RelE from Candidatus Taylorbacteria is annotated as the toxin of a toxin-antitoxin "addiction" module. The binder designed against it here was a nanobody of 125 residues, numbered sequentially along its chain rather than by an antibody scheme.

The target sequence, which may represent one domain of the protein: MEYKIVPTKTFERTLKKLDRAVAKRALAKINKLRNNTGEIIRLHFTPKGLEGLYKYKIGEWRVLLWLDESKKEITLYRVGHRKEIYRNL

The starting nanobody: QVQLVETGGGLVQAGGSLRLSCAASGRTFFILTMAWFRQAPGTEREFVALIDFDDNIYYADSVKGRFVISRDNDKNMAYLQMNSLKSEDTAIYYCGAVFVPITGDPSSPSAYRYWGQGTQVTVSS

Here is the predicted structure of the unmutated complex.
């Protein structure tokens, strides 16, 4: 009953911008989502084309993702600081 | 995208040693889980060894004690030191990589997103 975790190219680009310690912490926390999606929160609105995004909080950092319950897949879209993550959505 | 290129394969006599290298593109190498798999003709890809981003290491039982996986984050390289080689080790060796294992079993090929083209290891008796 665990989820597959699939990063997008956008997620990889935003991950590359993080300090090493933050990137490692983010990936460790993301890995836990495969077995527990109870801490993700649906975004109230998103731009056209980005419908259905959730956020996952990691300290001051956020991961934006899609959750597909039927395919048991999590698609990672972005990672970044909470003050920056919603820019240019 | 992560591009992987294996080198170091070749012909070696049984009991010998060989060191495989996997060069990875990009500056995020240090957060990748890196793995070696192998495939002999007519078989499925078989897990050999992995090293995750926290440097936890796991080996297949068939190679434990003979093979040593390592990584060099400054050079974006993963290595597989193969000692006490046997004819049964003859295979194409593949380097695999992923940021977060796609499935919960990192000894499965389906957990890995990026693959090299492979390097042949042939162990003669």
């Amino acid at each position: 009953m665990e989820y597959k975790i699939v990063p997008t190219k956008t997620f990889e680009r935003t991950l590359k911008k993080l300090d090493r310690a933050v990137a490692k912490r983010a990936l460790a926390k993301i890995n836990k989502l495969r077995n527990n999606t109870g801490e993700i929160i649906r975004l109230h609105f998103t731009p056209k084309g980005l419908e259905g995004l959730y956020k996952y909080k990691i300290g001051e950092w956020r991961v934006l993702l899609w959750l597909d319950e039927s395919k048991k897949e999590i698609t990672l879209y972005r990672v970044g600081h909470r003050k920056e993550i919603y820019r240019n959505l | 995208q992560v591009q992987l290129v294996e080198t170091g394969g070749g012909l070696v006599q049984a009991g010998g040693s060989l060191r495989l290298s996997c060069a990875a593109s990009g500056r995020t190498f240090f957060i990748l889980t890196m793995a070696w798999f192998r495939q002999a003709p007519g078989t499925e890809r078989e897990f050999v060894a992995l090293i995750d981003f926290d440097d936890n290491i796991y080996y297949a039982d068939s190679v434990k004690g003979r093979f040593v996986i390592s990584r060099d984050n400054d050079k974006n390289m993963a290595y597989l030191q193969m000692n006490s080689l046997k004819s049964e080790d003859t295979a194409i060796y593949y380097c695999g990589a992923v940021f977060v294992p796609i499935t919960g079993d990192p000894s499965s090929p389906s957990a890995y997103r990026y693959w090299g083209q492979g390097t042949q290891v042939t162990v003669s008796s």

The site lay near the target's N-terminus, across a strand and the helices that follow it. It offered hydrophobic side chains, including I5, L15 and L27, among charged ones such as E12, K16, R20, K24 and R34. All three of the nanobody's CDR loops reached it.

Nothing here was measured: every structure and every effect on binding is a prediction. Each variant was built on the best design so far, called the parent, and compared with it.

## Variant 1: F53Y and G104V

The binder's F53, in CDR2, rested against target K24 and A28, while G104 in CDR3 hydrogen-bonded through its backbone to target E2. With F53Y and G104V, binding was predicted to be looser than in the parent. The variant could not be placed reliably on the target. Either the added hydroxyl or the loss of glycine's flexibility might have been responsible.

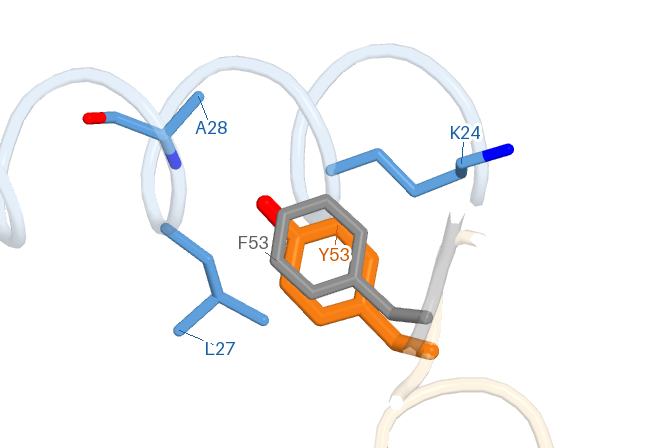
F53Y near target K24, L27 and A28, with the old side chain in gray, the new one in orange and target residues in blue. Only one of the repeated predictions is pictured each time, with dashes for its possible hydrogen bonds; the text counts only contacts that most of the models share.

## Variant 2: I102P and G104S

The backbone of binder I102 hydrogen-bonded to target R34 and to the backbone of target I5, close to G104's bond with E2. Together, I102P and G104S seemed to diminish predicted affinity, and the binding position became uncertain. Proline lacks a backbone NH and restricts a loop's shape, which could have disturbed this pairing, though the serine may also have contributed.

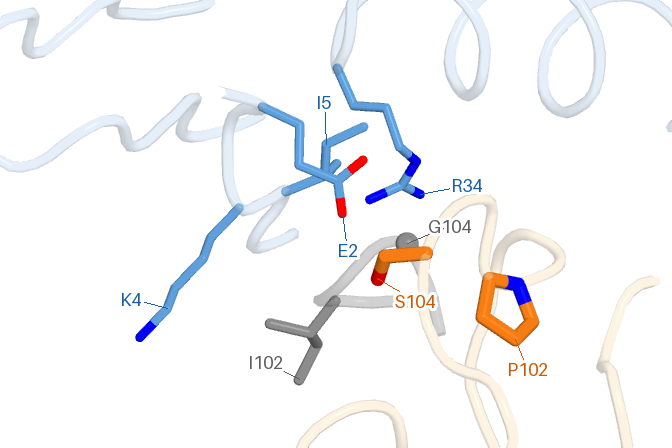
I102P and G104S laid onto the parent's pose, beside target E2, K4, I5 and R34.

## Variant 3: T28N

In CDR1, the binder's T28 lay against target K16. Placed in this parent, T28N appeared unfavorable to predicted binding. No dependable pose emerged, so the contacts could not explain the cost of exchanging one small polar residue for another.

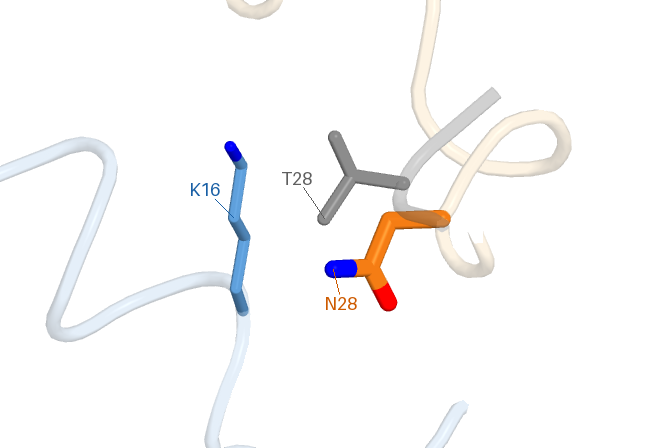
T28N beside target K16.

## Variant 4: F53Y and I102D

F53Y altered the binder ring next to target K24 and A28, and I102D put an acid where the backbone bonded to target I5 and R34. The modelled bond with the target was weaker than the parent's. An aspartate near an arginine might look attractive, but with no trustworthy pose there was no evidence of a salt bridge.

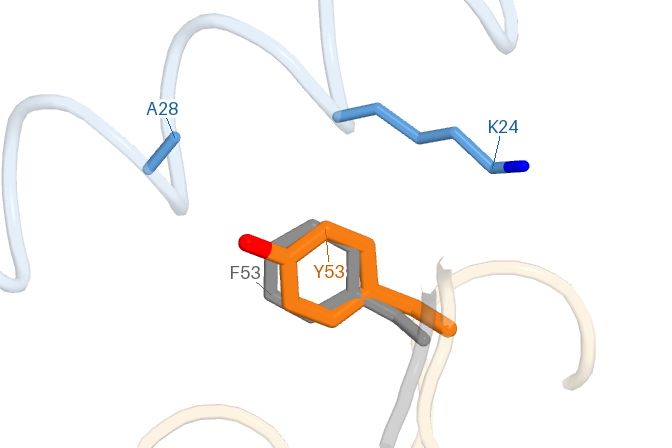
F53Y with target K24 and A28.

## Variant 5: I102S

I102S alone shrank the binder residue that hydrogen-bonded to target I5 and R34. Predicted binding was diminished, and the complex was poorly defined. Serine can make the same backbone bonds, so isoleucine's branched side chain may have helped hold the loop in shape.

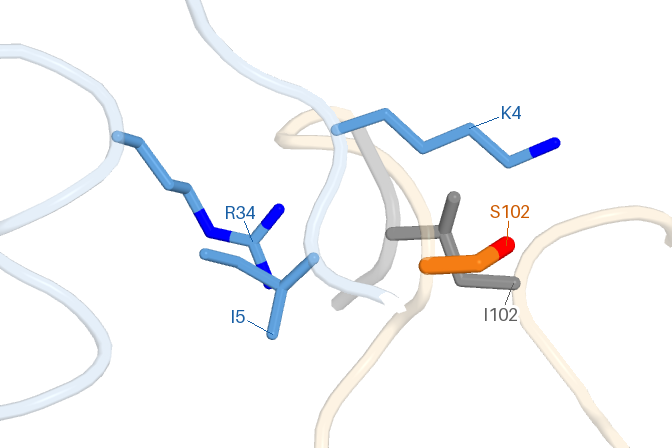
I102S near target K4, I5 and R34.

## Variant 6: F53Y and P101D

F53Y, facing target K24 and A28, was now paired with P101D, at a binder proline whose backbone hydrogen-bonded to target R34. This variant was predicted to bind more loosely than the parent, and its placement was unresolved. Losing proline may have relaxed CDR3. F53Y had never appeared alone, so its own effect remained unknown.

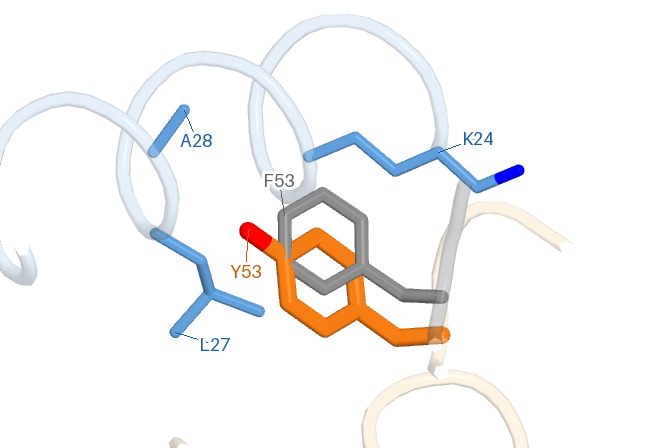
F53Y alongside target K24, L27 and A28.

## Variant 7: T28R, I102P and T103S

These changes replaced the binder's T28, against target K16; I102, bonded to I5 and R34; and T103, which only grazed E2 and R34. The combination seemed to lower predicted affinity and gave no reliable docking position. Arginine beside a lysine risks repulsion, and proline could have distorted CDR3, but neither explanation was isolated.

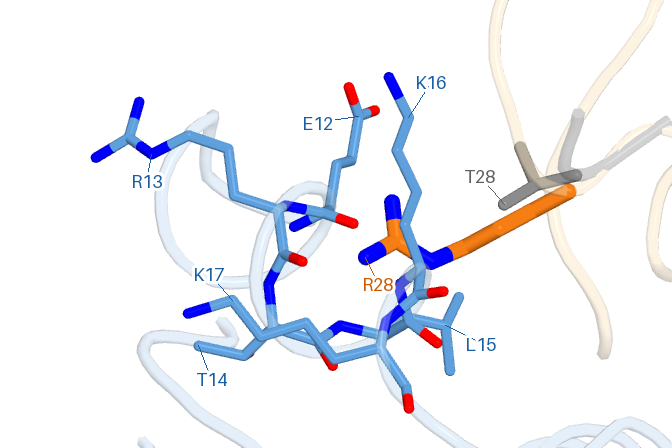
T28R laid onto the parent's pose, next to target residues E12 through K17.

## Variant 8: F30H and I31G

Binder F30 leaned on target R20, and I31 sat against the hydrophobic patch of target L15, A23 and L27. F30H with I31G was predicted to be unfavorable to binding. The pose was uncertain, but glycine would be expected to leave that patch uncovered, while histidine offers a smaller, more polar ring.

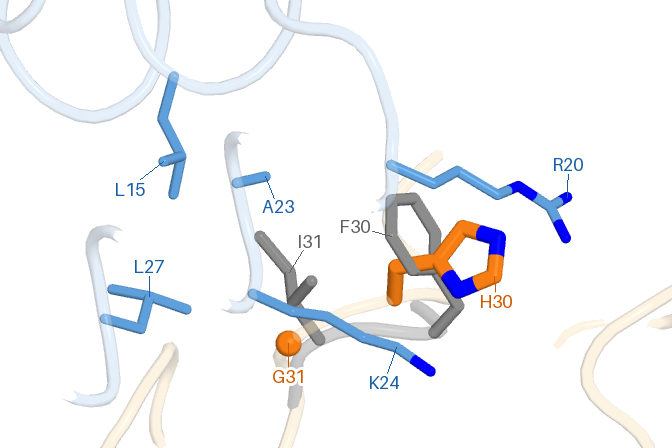
F30H and I31G laid onto the parent's pose, facing target L15, R20, A23, K24 and L27.

## Variant 9: I31L and V100I

I31L reshaped the binder side chain on target L15, A23 and L27, while V100I enlarged the one touching target I5, L27, I30 and N31. The computed bond with the target was stronger than the parent's.

L31 kept the old contacts and also reached target K24. I100 kept valine's partners, and binder F53 lost touch with target A28. These conservative changes may have fitted the hydrophobic surface more closely, although their contributions could not be separated. This variant became the parent.

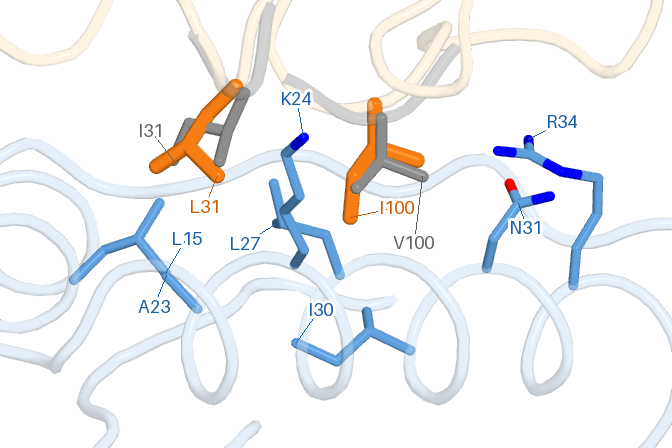
V100I and I31L among target L15, A23, K24, L27, I30, N31 and R34.

## Variant 10: F99I, G104A and Y114R

Binder F99 touched target E12 and L15, G104 bonded to E2, and Y114 hydrogen-bonded to E12. With F99I, G104A and Y114R, predicted binding was about preserved.

I99 kept target E12 and traded L15 for L27. A104 lay against E2 without the hydrogen bond, and R114 found no lasting partner, despite its charge being opposite to E12's. Binder F53 regained target A28. Gains may have offset losses, or these contacts may have mattered little. The parent was kept.

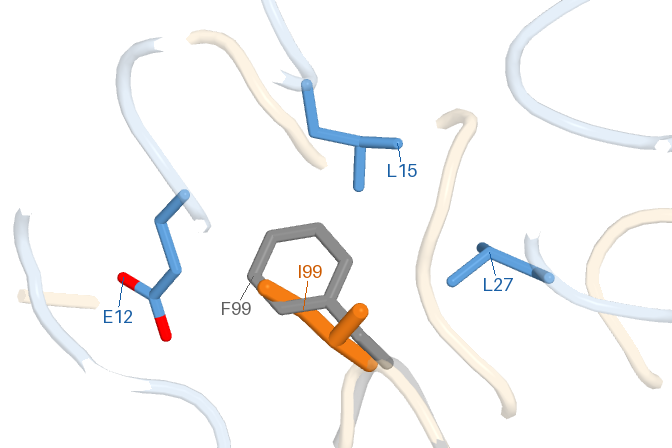
F99I with target E12, L15 and L27.

## Variant 11: F30Y

F30Y added a hydroxyl to the binder ring resting on target R20. Binding was predicted to be tighter than in the parent.

Y30 stayed against R20, and binder F53 recovered its contact with target A28. Tyrosine keeps a flat face for arginine to lie against while adding a polar tip, which may suit this charged surface. No new hydrogen bond appeared to account for the gain. F30Y was carried forward.

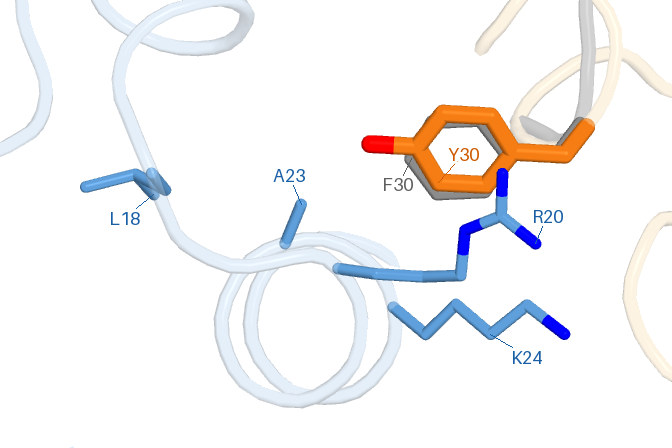
F30Y near target L18, R20, A23 and K24.

## Variant 12: F53P and P101Y

Binder F53 now covered target K24, L27 and A28, and P101 bonded through its backbone to R34. F53P with P101Y seemed to diminish predicted affinity greatly, leaving no credible pose. Removing a broad ring from CDR2 and replacing a compact, rigid residue in CDR3 could each have spoiled the fit.

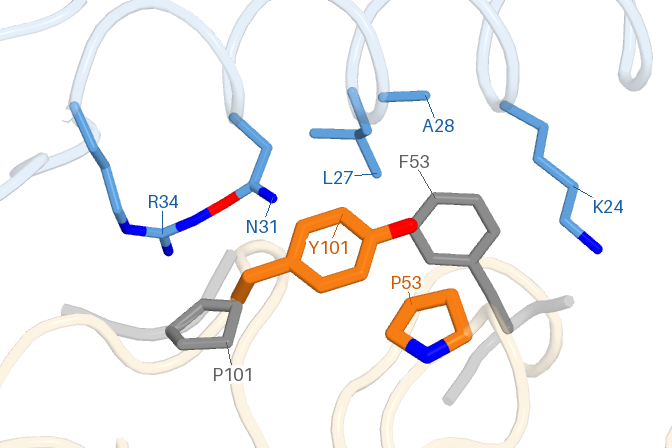
P101Y and F53P with target K24, L27, A28, N31 and R34.

## Variant 13: T28N, I100V and P106E

T28N returned at the binder's contact with target K16. I100V restored valine beside target I5, L27, I30 and N31, and P106E changed a residue with no persistent target contact. In this parent, the trio was predicted to be strongly favorable to binding.

N28 still touched K16, and E106 had no steady partner. V100 now lay against target I5 and P7. Elsewhere, binder Y30 gained target K24, V98 gained P7 and F99 gained L15. Meanwhile, binder I102 lost its backbone bonds to I5 and R34, and T103 lost one to R34.

CDR3 had apparently resettled, exchanging hydrogen bonds for side-chain packing. Removing P106 might have allowed that, but no change was isolated. T28N had fared worse alone in the starting design, so its effect may depend on context. This variant became the parent.

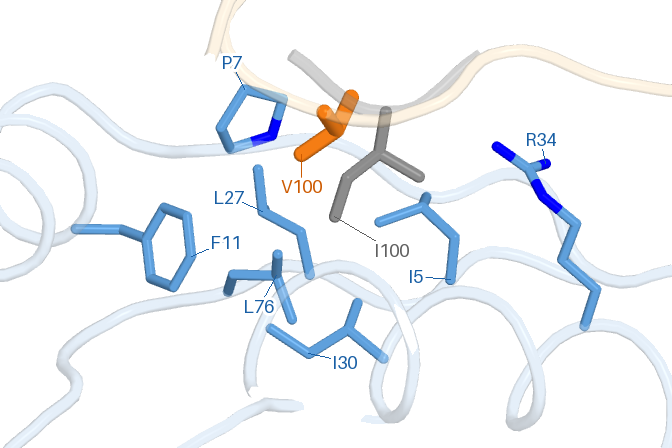
I100V among target I5, P7, F11, L27, I30, R34 and L76.

## Variant 14: P101I

The binder's P101 nestled against target L27 and N31 while keeping its backbone bond to R34. In the P101I variant, the modelled bond with the target was much weaker.

I101 only brushed L27 and N31, and the hydrogen bond was gone. Hydrophobic character alone was evidently not enough. Proline's ring probably set the backbone for both interactions, consistent with the poorer predictions for variants carrying aspartate or tyrosine here.

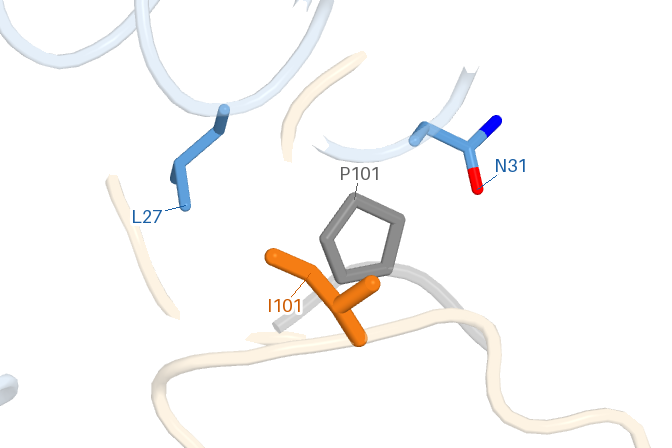
P101I beside target L27 and N31.

## Variant 15: I102V, R113P and Y114W

Binder I102 now made only a glancing contact with target R34. R113 hydrogen-bonded to the backbone of target P7, lay along K9 and E12, and formed a salt bridge with E12, which Y114 also touched and hydrogen-bonded. With I102V, R113P and Y114W, predicted binding was sharply diminished.

The variant had no well-defined position on the target. Proline cannot reproduce arginine's charge or reach, and tryptophan lacks tyrosine's hydroxyl, so disruption around E12 was a plausible cause.

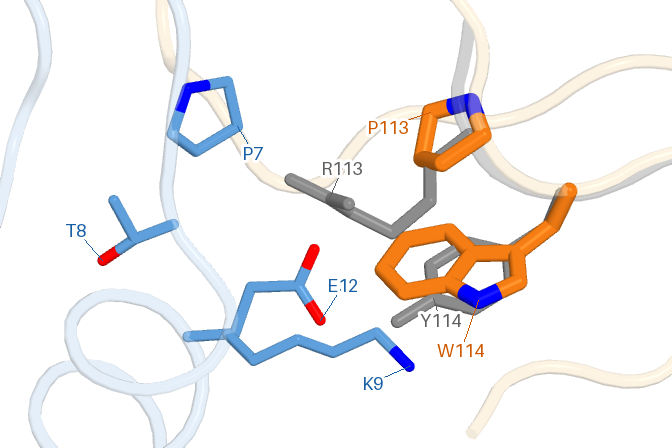
R113P and Y114W laid onto the parent's pose, near target P7, T8, K9 and E12.

## Variant 16: P101S and R113L

P101S replaced the binder proline at target L27, N31 and R34, and R113L replaced the arginine engaging P7, K9 and E12. Binding was expected to be far looser than in the parent.

S101 retained the backbone bond to R34 but lost the packing, and L113 scarcely reached E12. Binder Y30 lost target K24, while V98 and V100 lost P7. Binder I102 regained its bonds to I5 and R34, which suggests that those bonds could not make up for the missing packing and salt bridge.

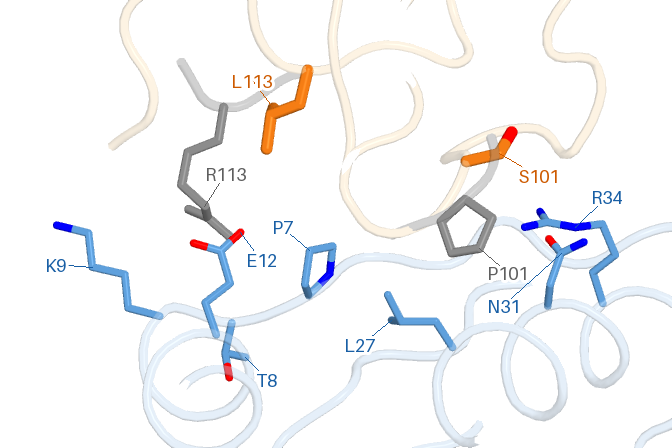
P101S and R113L with target P7, T8, K9, E12, L27, N31 and R34.

## Variant 17: V100I and R113Q

V100I enlarged the binder residue on target I5 and P7, while R113Q removed the charge from the side chain engaging P7, K9 and E12. The pair seemed to reduce predicted affinity substantially.

I100 touched target I5, F11 and L27, and Q113 only skimmed P7 and E12. Binder V98 lost P7, and Y114 no longer packed against E12. Isoleucine at 100 had been part of an earlier improvement, so the missing arginine was the likelier cause, though it was never changed alone.

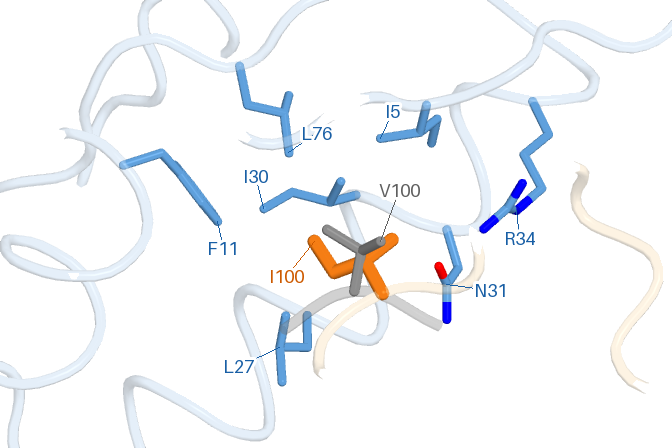
V100I among target I5, F11, L27, I30, N31, R34 and L76.

## What the predictions favor

Variant 13 was the best design overall, with a confidently modelled interface and much better predicted binding than the start. It carried T28N, F30Y, I31L and P106E, with position 100 back at its original valine.

Its sequence: QVQLVETGGGLVQAGGSLRLSCAASGRNFYLLTMAWFRQAPGTEREFVALIDFDDNIYYADSVKGRFVISRDNDKNMAYLQMNSLKSEDTAIYYCGAVFVPITGDESSPSAYRYWGQGTQVTVSS

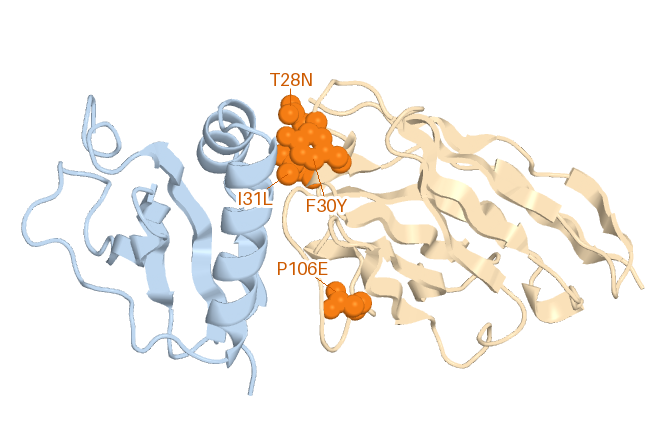
The final complex, with the target in pale blue, the binder in pale orange and side chains that differ from the start as orange spheres.

The predictions favor hydrophobic cover for the target's helical face and neighboring strand. That means an aliphatic residue such as leucine at binder position 31, over target L15, A23 and L27, and phenylalanine at 53, over K24, L27 and A28. In CDR3, valines at 98 and 100 met target P7, with V100 also reaching I5. Binder F99 covered target E12, L15 and K16, though isoleucine there was tolerated in one combination.

At the charged edges, the predictions favor tyrosine at binder position 30, against target R20 and K24, and arginine at 113, pairing with target E12 and the backbone of P7. Binder Y114 also bonded to E12 but looked more replaceable. The best-supported residue to keep is binder P101, which fitted target L27 and N31 and bonded to R34.

The predictions argue against replacing that proline, removing the charge at 113 or stripping bulk from 31 and 53, although only the proline was tested alone. They also caution against judging a design by its hydrogen bonds, since the best one gave up backbone bonds in CDR3 while gaining side-chain packing.